# A minibinder at the surface of a MAGE domain

The starting design is a helical minibinder that lays its first two helices against a largely hydrophobic patch on a MAGE domain-containing protein from Archosauria.

Target sequence: MSQRKRSRGSGLTQGDDEDFSVVPTQSPSQVQRNLESRSQEEIDRKVTELVQFLLVKDQKKIPIKRVDILKKVIREYKDVYSEIVNRAGRTLQQVFGLQMVEIDTKHHIYILTSTLPRVEGENLKQDIQTAKLGLLIVILSFIFMKGNSAKDSAVWEFLRRLRLNPGEKHKVFGDVKKLVMEEFVRQKYLEITPIPLTDPPEFNFQWGPRAAKETSKKDILSFVAKIQKKEPSFWISQYNEAKANT

Starting design: DDDDDDDDIELINYFTRRLKRILYQLRQKGGKSDSKVIKEILKPFKTFIEELAKQKGISPKFKKQLEKVIKYLQ

Predicted structure:
Amino acid sequence: MSQRKRSRGSGLTQGDDEDFSVVPTQSPSQVQRNLESRSQEEIDRKVTELVQFLLVKDQKKIPIKRVDILKKVIREYKDVYSEIVNRAGRTLQQVFGLQMVEIDTKHHIYILTSTLPRVEGENLKQDIQTAKLGLLIVILSFIFMKGNSAKDSAVWEFLRRLRLNPGEKHKVFGDVKKLVMEEFVRQKYLEITPIPLTDPPEFNFQWGPRAAKETSKKDILSFVAKIQKKEPSFWISQYNEAKANT
Amino acid sequence: DDDDDDDDIELINYFTRRLKRILYQLRQKGGKSDSKVIKEILKPFKTFIEELAKQKGISPKFKKQLEKVIKYLQ
Repeated sequence: MSQRKRSRGSGLTQGDDEDFSVVPTQSPSQVQRNLESRSQEEIDRKVTELVQFLLVKDQKKIPIKRVDILKKVIREYKDVYSEIVNRAGRTLQQVFGLQMVEIDTKHHIYILTSTLPRVEGENLKQDIQTAKLGLLIVILSFIFMKGNSAKDSAVWEFLRRLRLNPGEKHKVFGDVKKLVMEEFVRQKYLEITPIPLTDPPEFNFQWGPRAAKETSKKDILSFVAKIQKKEPSFWISQYNEAKANT
Repeated sequence: DDDDDDDDIELINYFTRRLKRILYQLRQKGGKSDSKVIKEILKPFKTFIEELAKQKGISPKFKKQLEKVIKYLQ
């Protein structure tokens, strides 16, 4: 009896929790046989549960961990995991215009991104009219113009020059330091990298993987150029970088 | 949770915005509004909402909101 069906880590954690970060490897024919042995009503329910789980995360821009998909949605249906995820992906694409994208292959972390054409740059402009997205674009612009990395103190000073004082409650944004750290960083629009040997701890901001998927350096440079009434080529280094990334 | 009532409404609004965006893109591509193509998108959306409304443990308020969406899609 080499297997224990202790499906939970309630003190007999015999490897049923052994690695929720690892999806069981199964052949297509084995997945098909597993599907045939299960109620299709329950499979359809799991697909719906997964689509809902993913959409809730995307509505809040919370990254999705594969371990959470397995633990909270799939649970005892691991033997048909790939089919449930595949069906959920089709619904996301067909009905909602979204795809699941892996942004961290080591920890299997995903976000949802739009599959609708990027020629809809007005989607970004329409989102700019929301106050938080406008502020995000400005911060992404600042980081890009600083050479793709900016120390946290530089970002806070930049915001102060815009009359957005960290630690004070703004009528529209609330505390901008909390907005940046607890929303933009958590949502993976921004990424932080600690600066070693700093006391108190300091860090650099970079564009996060969601920003890389939802905008471009070309679009950001065009925005900066328009605001400052200059040609994008005025910033030679950024101009060349934006052309290479187009 | 009842603290999630605003979250439930926001989630339905999110679903609706995504659906409207898909339908808008289809209209831009085709130049013609084909009711058969529109039904092919609306049917799986309605099916998703119906299955969501059947889930165990769903709050009664959220279920009522989903049922309003289902009625509107008829």

On binder helix 1, L11, Y14 and F15 cover the target's L55–Q59 stretch, R18 hydrogen-bonds to the backbone of target F96 and G97, and R21, I22 and Q25 reach target L116. Helix 2 sets P44, F45 and F48 against target V95 and F96, and L52 against target Q52.

All structures and binding effects here are computed, not measured in a laboratory. Each round mutates the parent sequence, the best design so far. Residues belong to the binder unless marked as the target's.

## The two contact helices

Round 1 combines P44→A, I58→V and K64→R. Only P44 had a steady contact, with target V95. Predicted affinity worsens. Alanine merely grazes target Q94 and V95, and although I22 gains target V95, the lost proline packing may be the cost.

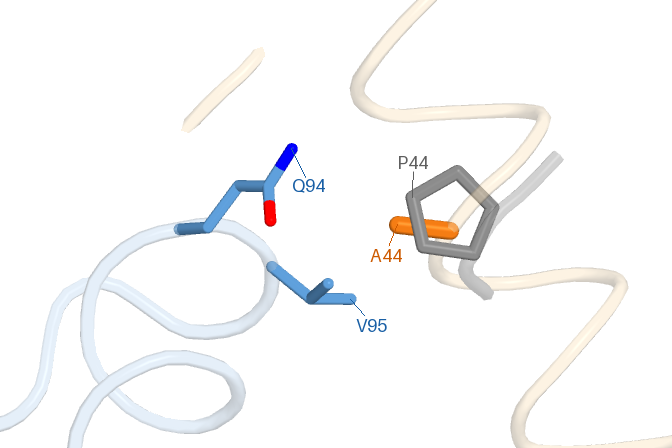
P44→A beside target Q94 and V95, with the old side chain gray, the new one orange and target residues blue. The close-ups each come from a single predicted structure, whose polar contacts are dashed; the text follows the consensus of the predictions, so the two can differ.

Round 2 introduces E10→K, Y14→R and F48→K. E10 brushed target Q59, Y14 lay on target L55 and hydrogen-bonded to target D58, and F48 covered target T48, V51, L55 and F96. The modelled interaction loses much of its strength. No reliable pose emerges, plausibly because charged side chains replace aromatic rings on a nonpolar surface.

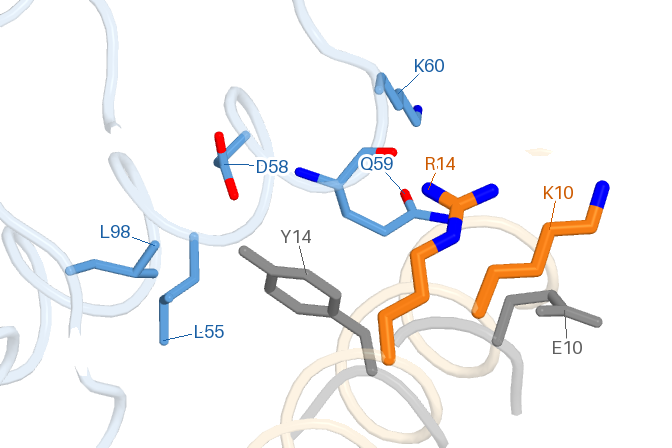
Y14→R and E10→K, laid onto the earlier pose, near target L55, D58 and Q59.

## The edge around target L116

Round 3 makes R21→D, I22→F and Q25→F. All three original residues touched target L116, and I22 also met target F96 and G97. Against the parent sequence, the variant likely loses on predicted binding. D21 makes no lasting contact, F25 adds target P117, and F22 trades target F96 and G97 for Q94 and V95. The ring may fit poorly where isoleucine sat.

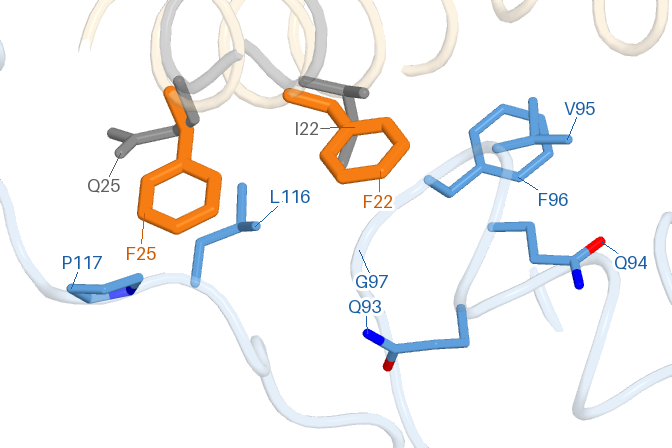
I22→F and Q25→F among target Q94–G97, L116 and P117.

Round 4 tries R21→M and I22→M at the same edge, with K54→L away from the interface. Predicted affinity improves, and this becomes the parent sequence. Both methionines keep their predecessors' partners, while L54 stays clear of the target. Flexible nonpolar chains may fit better here, but the contacts do not single out a cause.

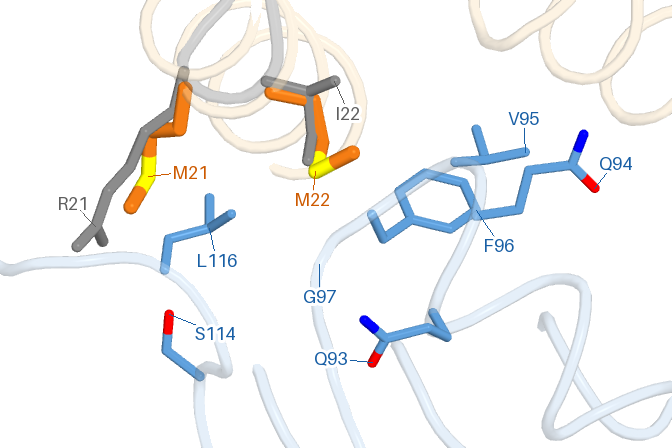
I22→M and R21→M beside target F96, G97 and L116.

Round 5 brings Y14→M, L19→Y and E51→N. Y14 held target L55, D58 and Q59, L19 skimmed target V95, and E51 rested on target T48. The modelled interaction keeps about the same strength, and the parent sequence stays. In a shifted pose, M14 lies on target L55, Q59 and F96, Y19 is disengaged, and N51 retains target T48. The hydrogen bond to target D58 therefore seems dispensable.

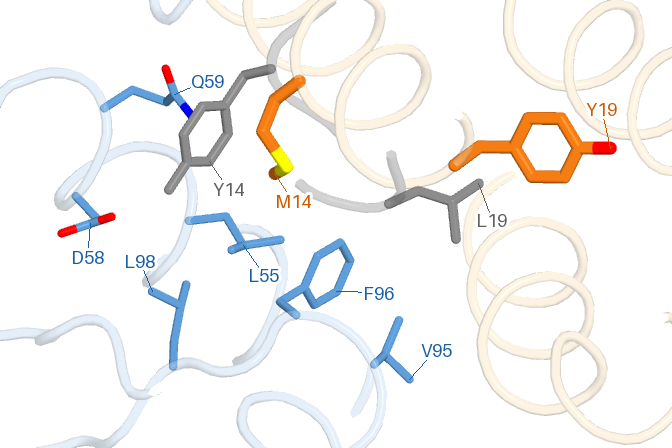
Y14→M and L19→Y near target L55, D58, Q59 and V95.

Round 6 pairs M21→R and M22→L, both at target L116, with P44→A at target V95. The variant likely loses to the parent sequence on predicted binding. R21 lets go, L22 exchanges target F96 and G97 for V95, and A44 again hardly touches. Thinner packing at both sites may be responsible.

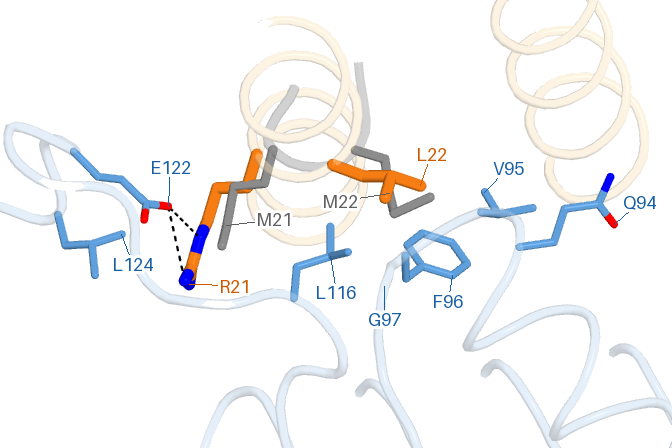
M22→L and M21→R near target V95–G97 and L116.

## The surface around target L55 and F96

Round 7 makes E10→L, R18→Q and L52→D. E10 grazed target Q59, R18 hydrogen-bonded to target F96, G97 and S114, and L52 sat on target T48 and Q52. Predicted affinity falls sharply. The complex has no dependable pose; losing the arginine's bonds and putting a charge at a packing position are both plausible causes.

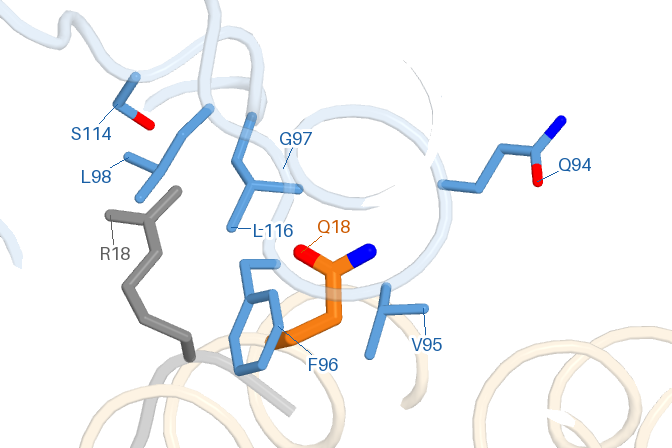
R18→Q near target F96, G97, L98 and S114.

Round 8 tests F15→W, L52→Y and Q55→L. F15 lay on target L55 and F96, L52 on target T48 and Q52, and Q55 lightly touched target R45–Q52. The modelled interaction becomes far weaker. W15 keeps both partners and the new leucine meets target R45 and E49, but Y52 loses target T48 and Y14 loses target L55. The larger rings may crowd their neighbours.

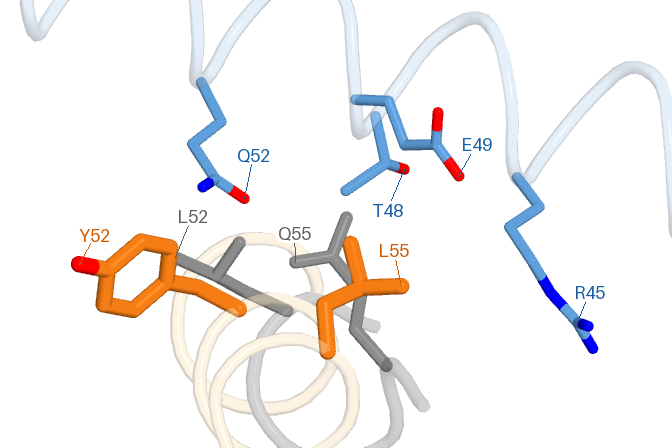
Q55→L and L52→Y against target R45, T48, E49 and Q52.

Round 9 combines Y14→R, R18→I and Y24→K, replacing residues that touched target L55, F96 and V119, respectively. Against the parent sequence, predicted binding likely loses by a wide margin. No convincing pose is found, perhaps because helix 1 gives up nonpolar cover while isoleucine offers no side-chain hydrogen bond.

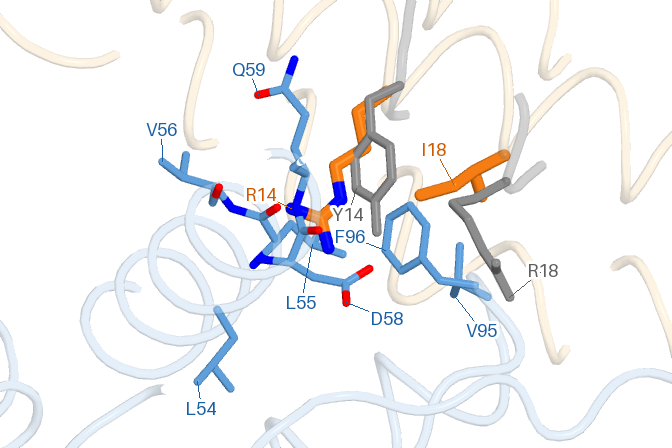
R18→I and Y14→R, laid onto the earlier pose, near target L55, D58 and F96.

Round 10 introduces P44→G, F48→M and Q55→E. P44 rested on target V95, F48 spanned target T48 to F96, and Q55 sat lightly near target E49. Predicted affinity worsens greatly. G44 and E55 make only glancing contact, and M48 keeps target V51, L55 and F96 but swaps T48 for Q52. Smaller side chains probably leave this surface underfilled.

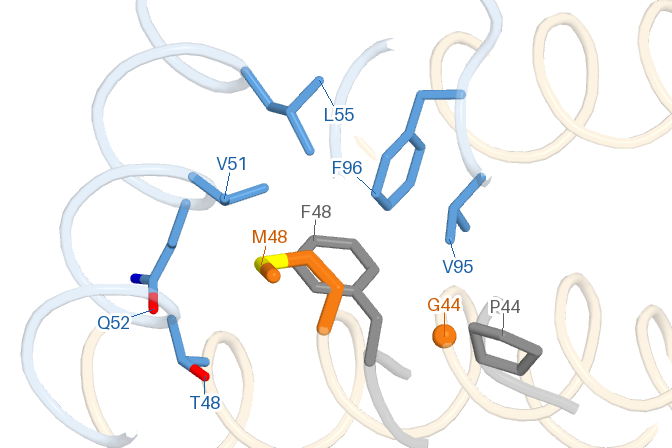
F48→M and P44→G near target V51, L55, V95 and F96, with the old binder laid onto the new pose.

Round 11 makes M21→Q, E40→R and F48→V. M21 touched target L116, E40 had a backbone hydrogen bond with target Q94, and F48 reached target L55 and F96. The modelled interaction loses a great deal of strength. Q21 barely meets the target, R40 disengages, and V48 packs only on target V51 and Q52. Valine appears too short to replace the ring.

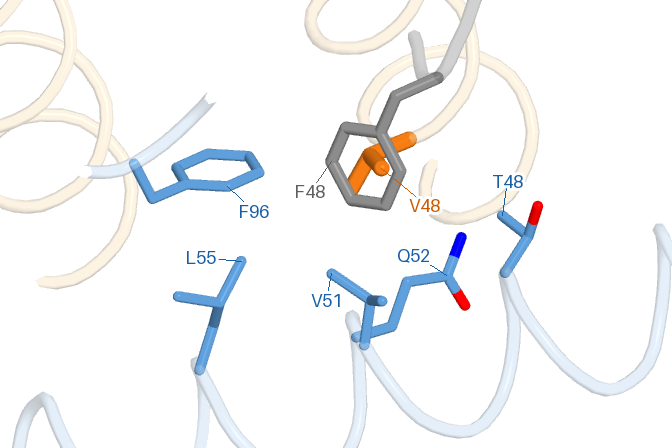
F48→V facing target V51, Q52, L55 and F96.

Round 12 tries L11→I, F15→Y and E40→L, at contacts with target V56, F96 and Q94, respectively. The variant likely trails the parent sequence badly on predicted binding. Its pose is uncertain, though a hydroxyl buried against target L55 and F96 could be costly, as could isoleucine's branching within a helix.

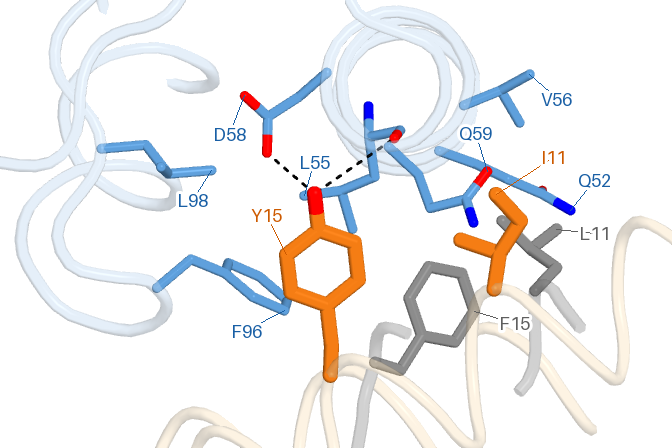
F15→Y and L11→I near target L55, V56 and F96.

Round 13 combines R18→Q, E40→Y and Q55→L. R18 bonded to the target backbone at F96 and G97, E40 bonded to target Q94, and Q55 brushed target T48. Predicted affinity drops steeply. Q18 still touches target F96 but makes no hydrogen bonds, and Y40 only skims target Q94. Leucine's packing on target T48 and E49 apparently cannot compensate.

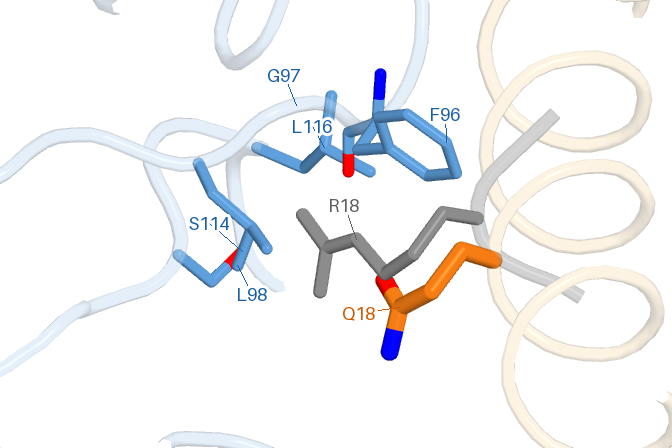
R18→Q beside target F96, G97 and S114.

## Helix 1 and its neighbours along target Q52–K60

Round 14 makes E10→L, R18→H and E40→D. E10 grazed target Q59, while R18 and E40 held the hydrogen bonds just described. The modelled interaction gains strength, giving a new parent sequence. The pose shifts: L10 packs on target Q59 and K60, L11 adds target Q52 and L55, and H18 lies on target F96 and bonds to the backbone of target V95. D40 and M21 lose contact, and Y14 leaves target D58. Broader packing with a replacement backbone bond may explain the gain, though no mutation is isolated.

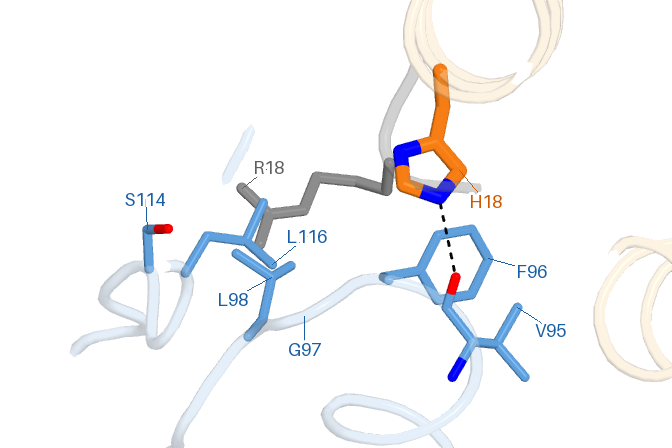
R18→H beside target V95, F96 and G97.

Round 15 introduces L11→M, F45→G and Q55→R. L11 covered target Q52, L55 and V56, F45 covered target V95 and F96, and Q55 now packed on target R45 and T48. Against the parent sequence, predicted binding likely loses heavily. The binder moves, M11 keeps only target Q52, and G45 and R55 scarcely touch. Removing the ring probably opens a gap, and arginine may be repelled by target R45.

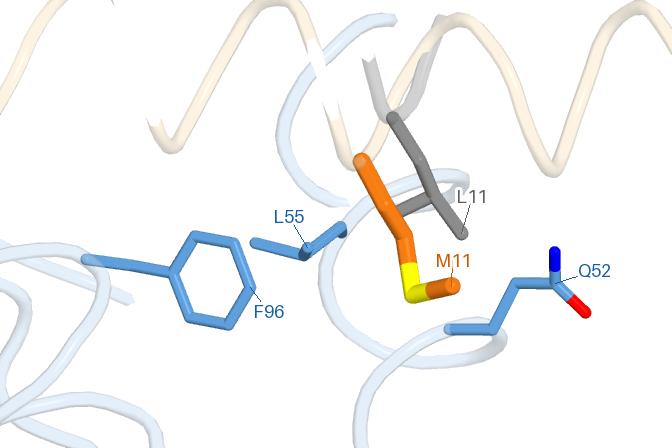
L11→M near target Q52, L55 and F96, with the old binder laid onto the new pose.

Round 16 tests L11→Y, Y14→L and Q55→E. L11 and Y14 shared target L55, and Q55 rested on target R45 and T48. Predicted affinity is much worse. Without a trustworthy pose the cause is unclear, although tyrosine may be too bulky at position 11.

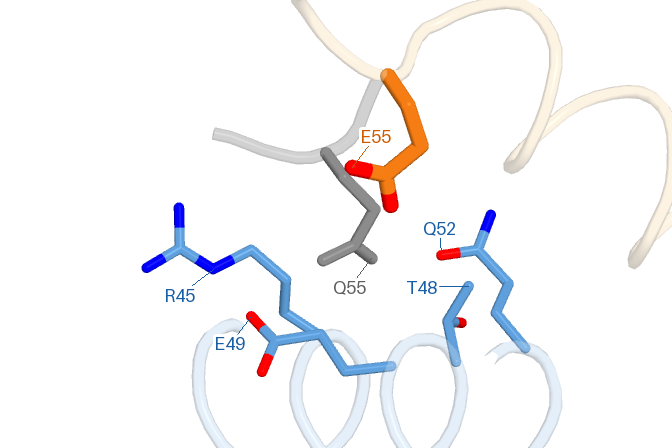
Q55→E near target R45, T48 and E49.

Round 17 makes L10→M, Y14→N and F45→W. L10 met target Q59 and K60, Y14 target L55, Q59 and F96, and F45 target V95 and F96. The modelled interaction weakens severely. No pose is well supported; asparagine may cover too little, and tryptophan may demand too much room.

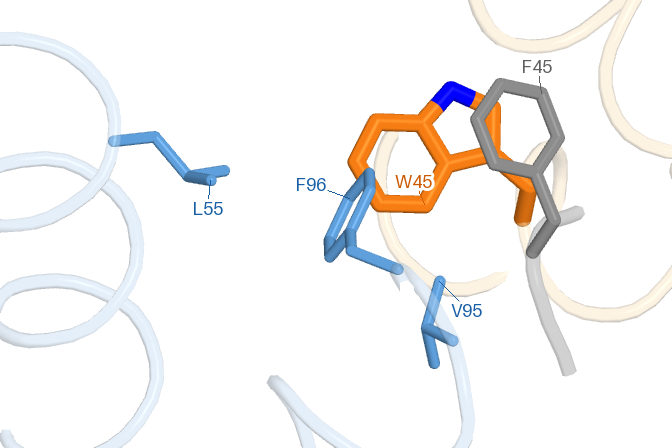
F45→W, laid onto the earlier pose, near target L55, V95 and F96.

## What the target asks of a binder

The round 14 design is the best overall, with a confidently modelled interface and far better predicted binding than the start. It carries E10→L, R18→H, R21→M, I22→M, E40→D and K54→L.

Final design: DDDDDDDDILLINYFTRHLKMMLYQLRQKGGKSDSKVIKDILKPFKTFIEELALQKGISPKFKKQLEKVIKYLQ

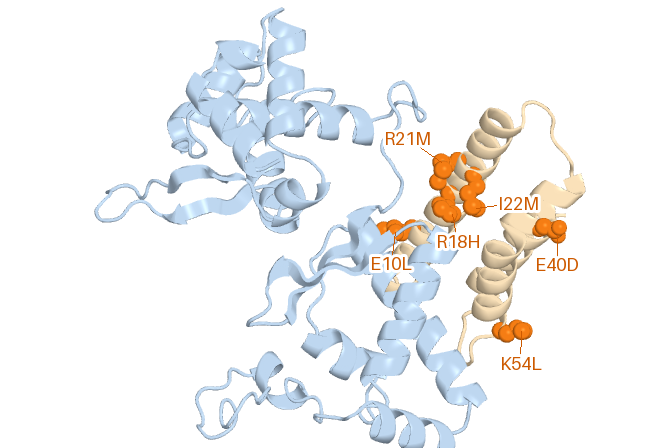
The final complex, with the target pale blue, the binder pale orange and side chains that differ from the start as orange spheres.

The predictions favor nonpolar cover for target L55, V95 and F96: phenylalanine at binder positions 15, 45 and 48, leucine at 11, and tyrosine or possibly methionine at 14. Position 18 appears to need a side chain that hydrogen-bonds to the target backbone, as histidine and arginine do. Around this core, they favor leucine at 10 and 52, proline at 44 and glutamine at 55. The methionines at 21 and 22 came with a predicted gain but lie outside the final pose's main contacts.

Because mutations came in groups, each preference is an inference. The predictions argue against charges at 14, 48 or 52, against shrinking 44, 45 or 48, and against bulkier rings at 11, 15 or 45.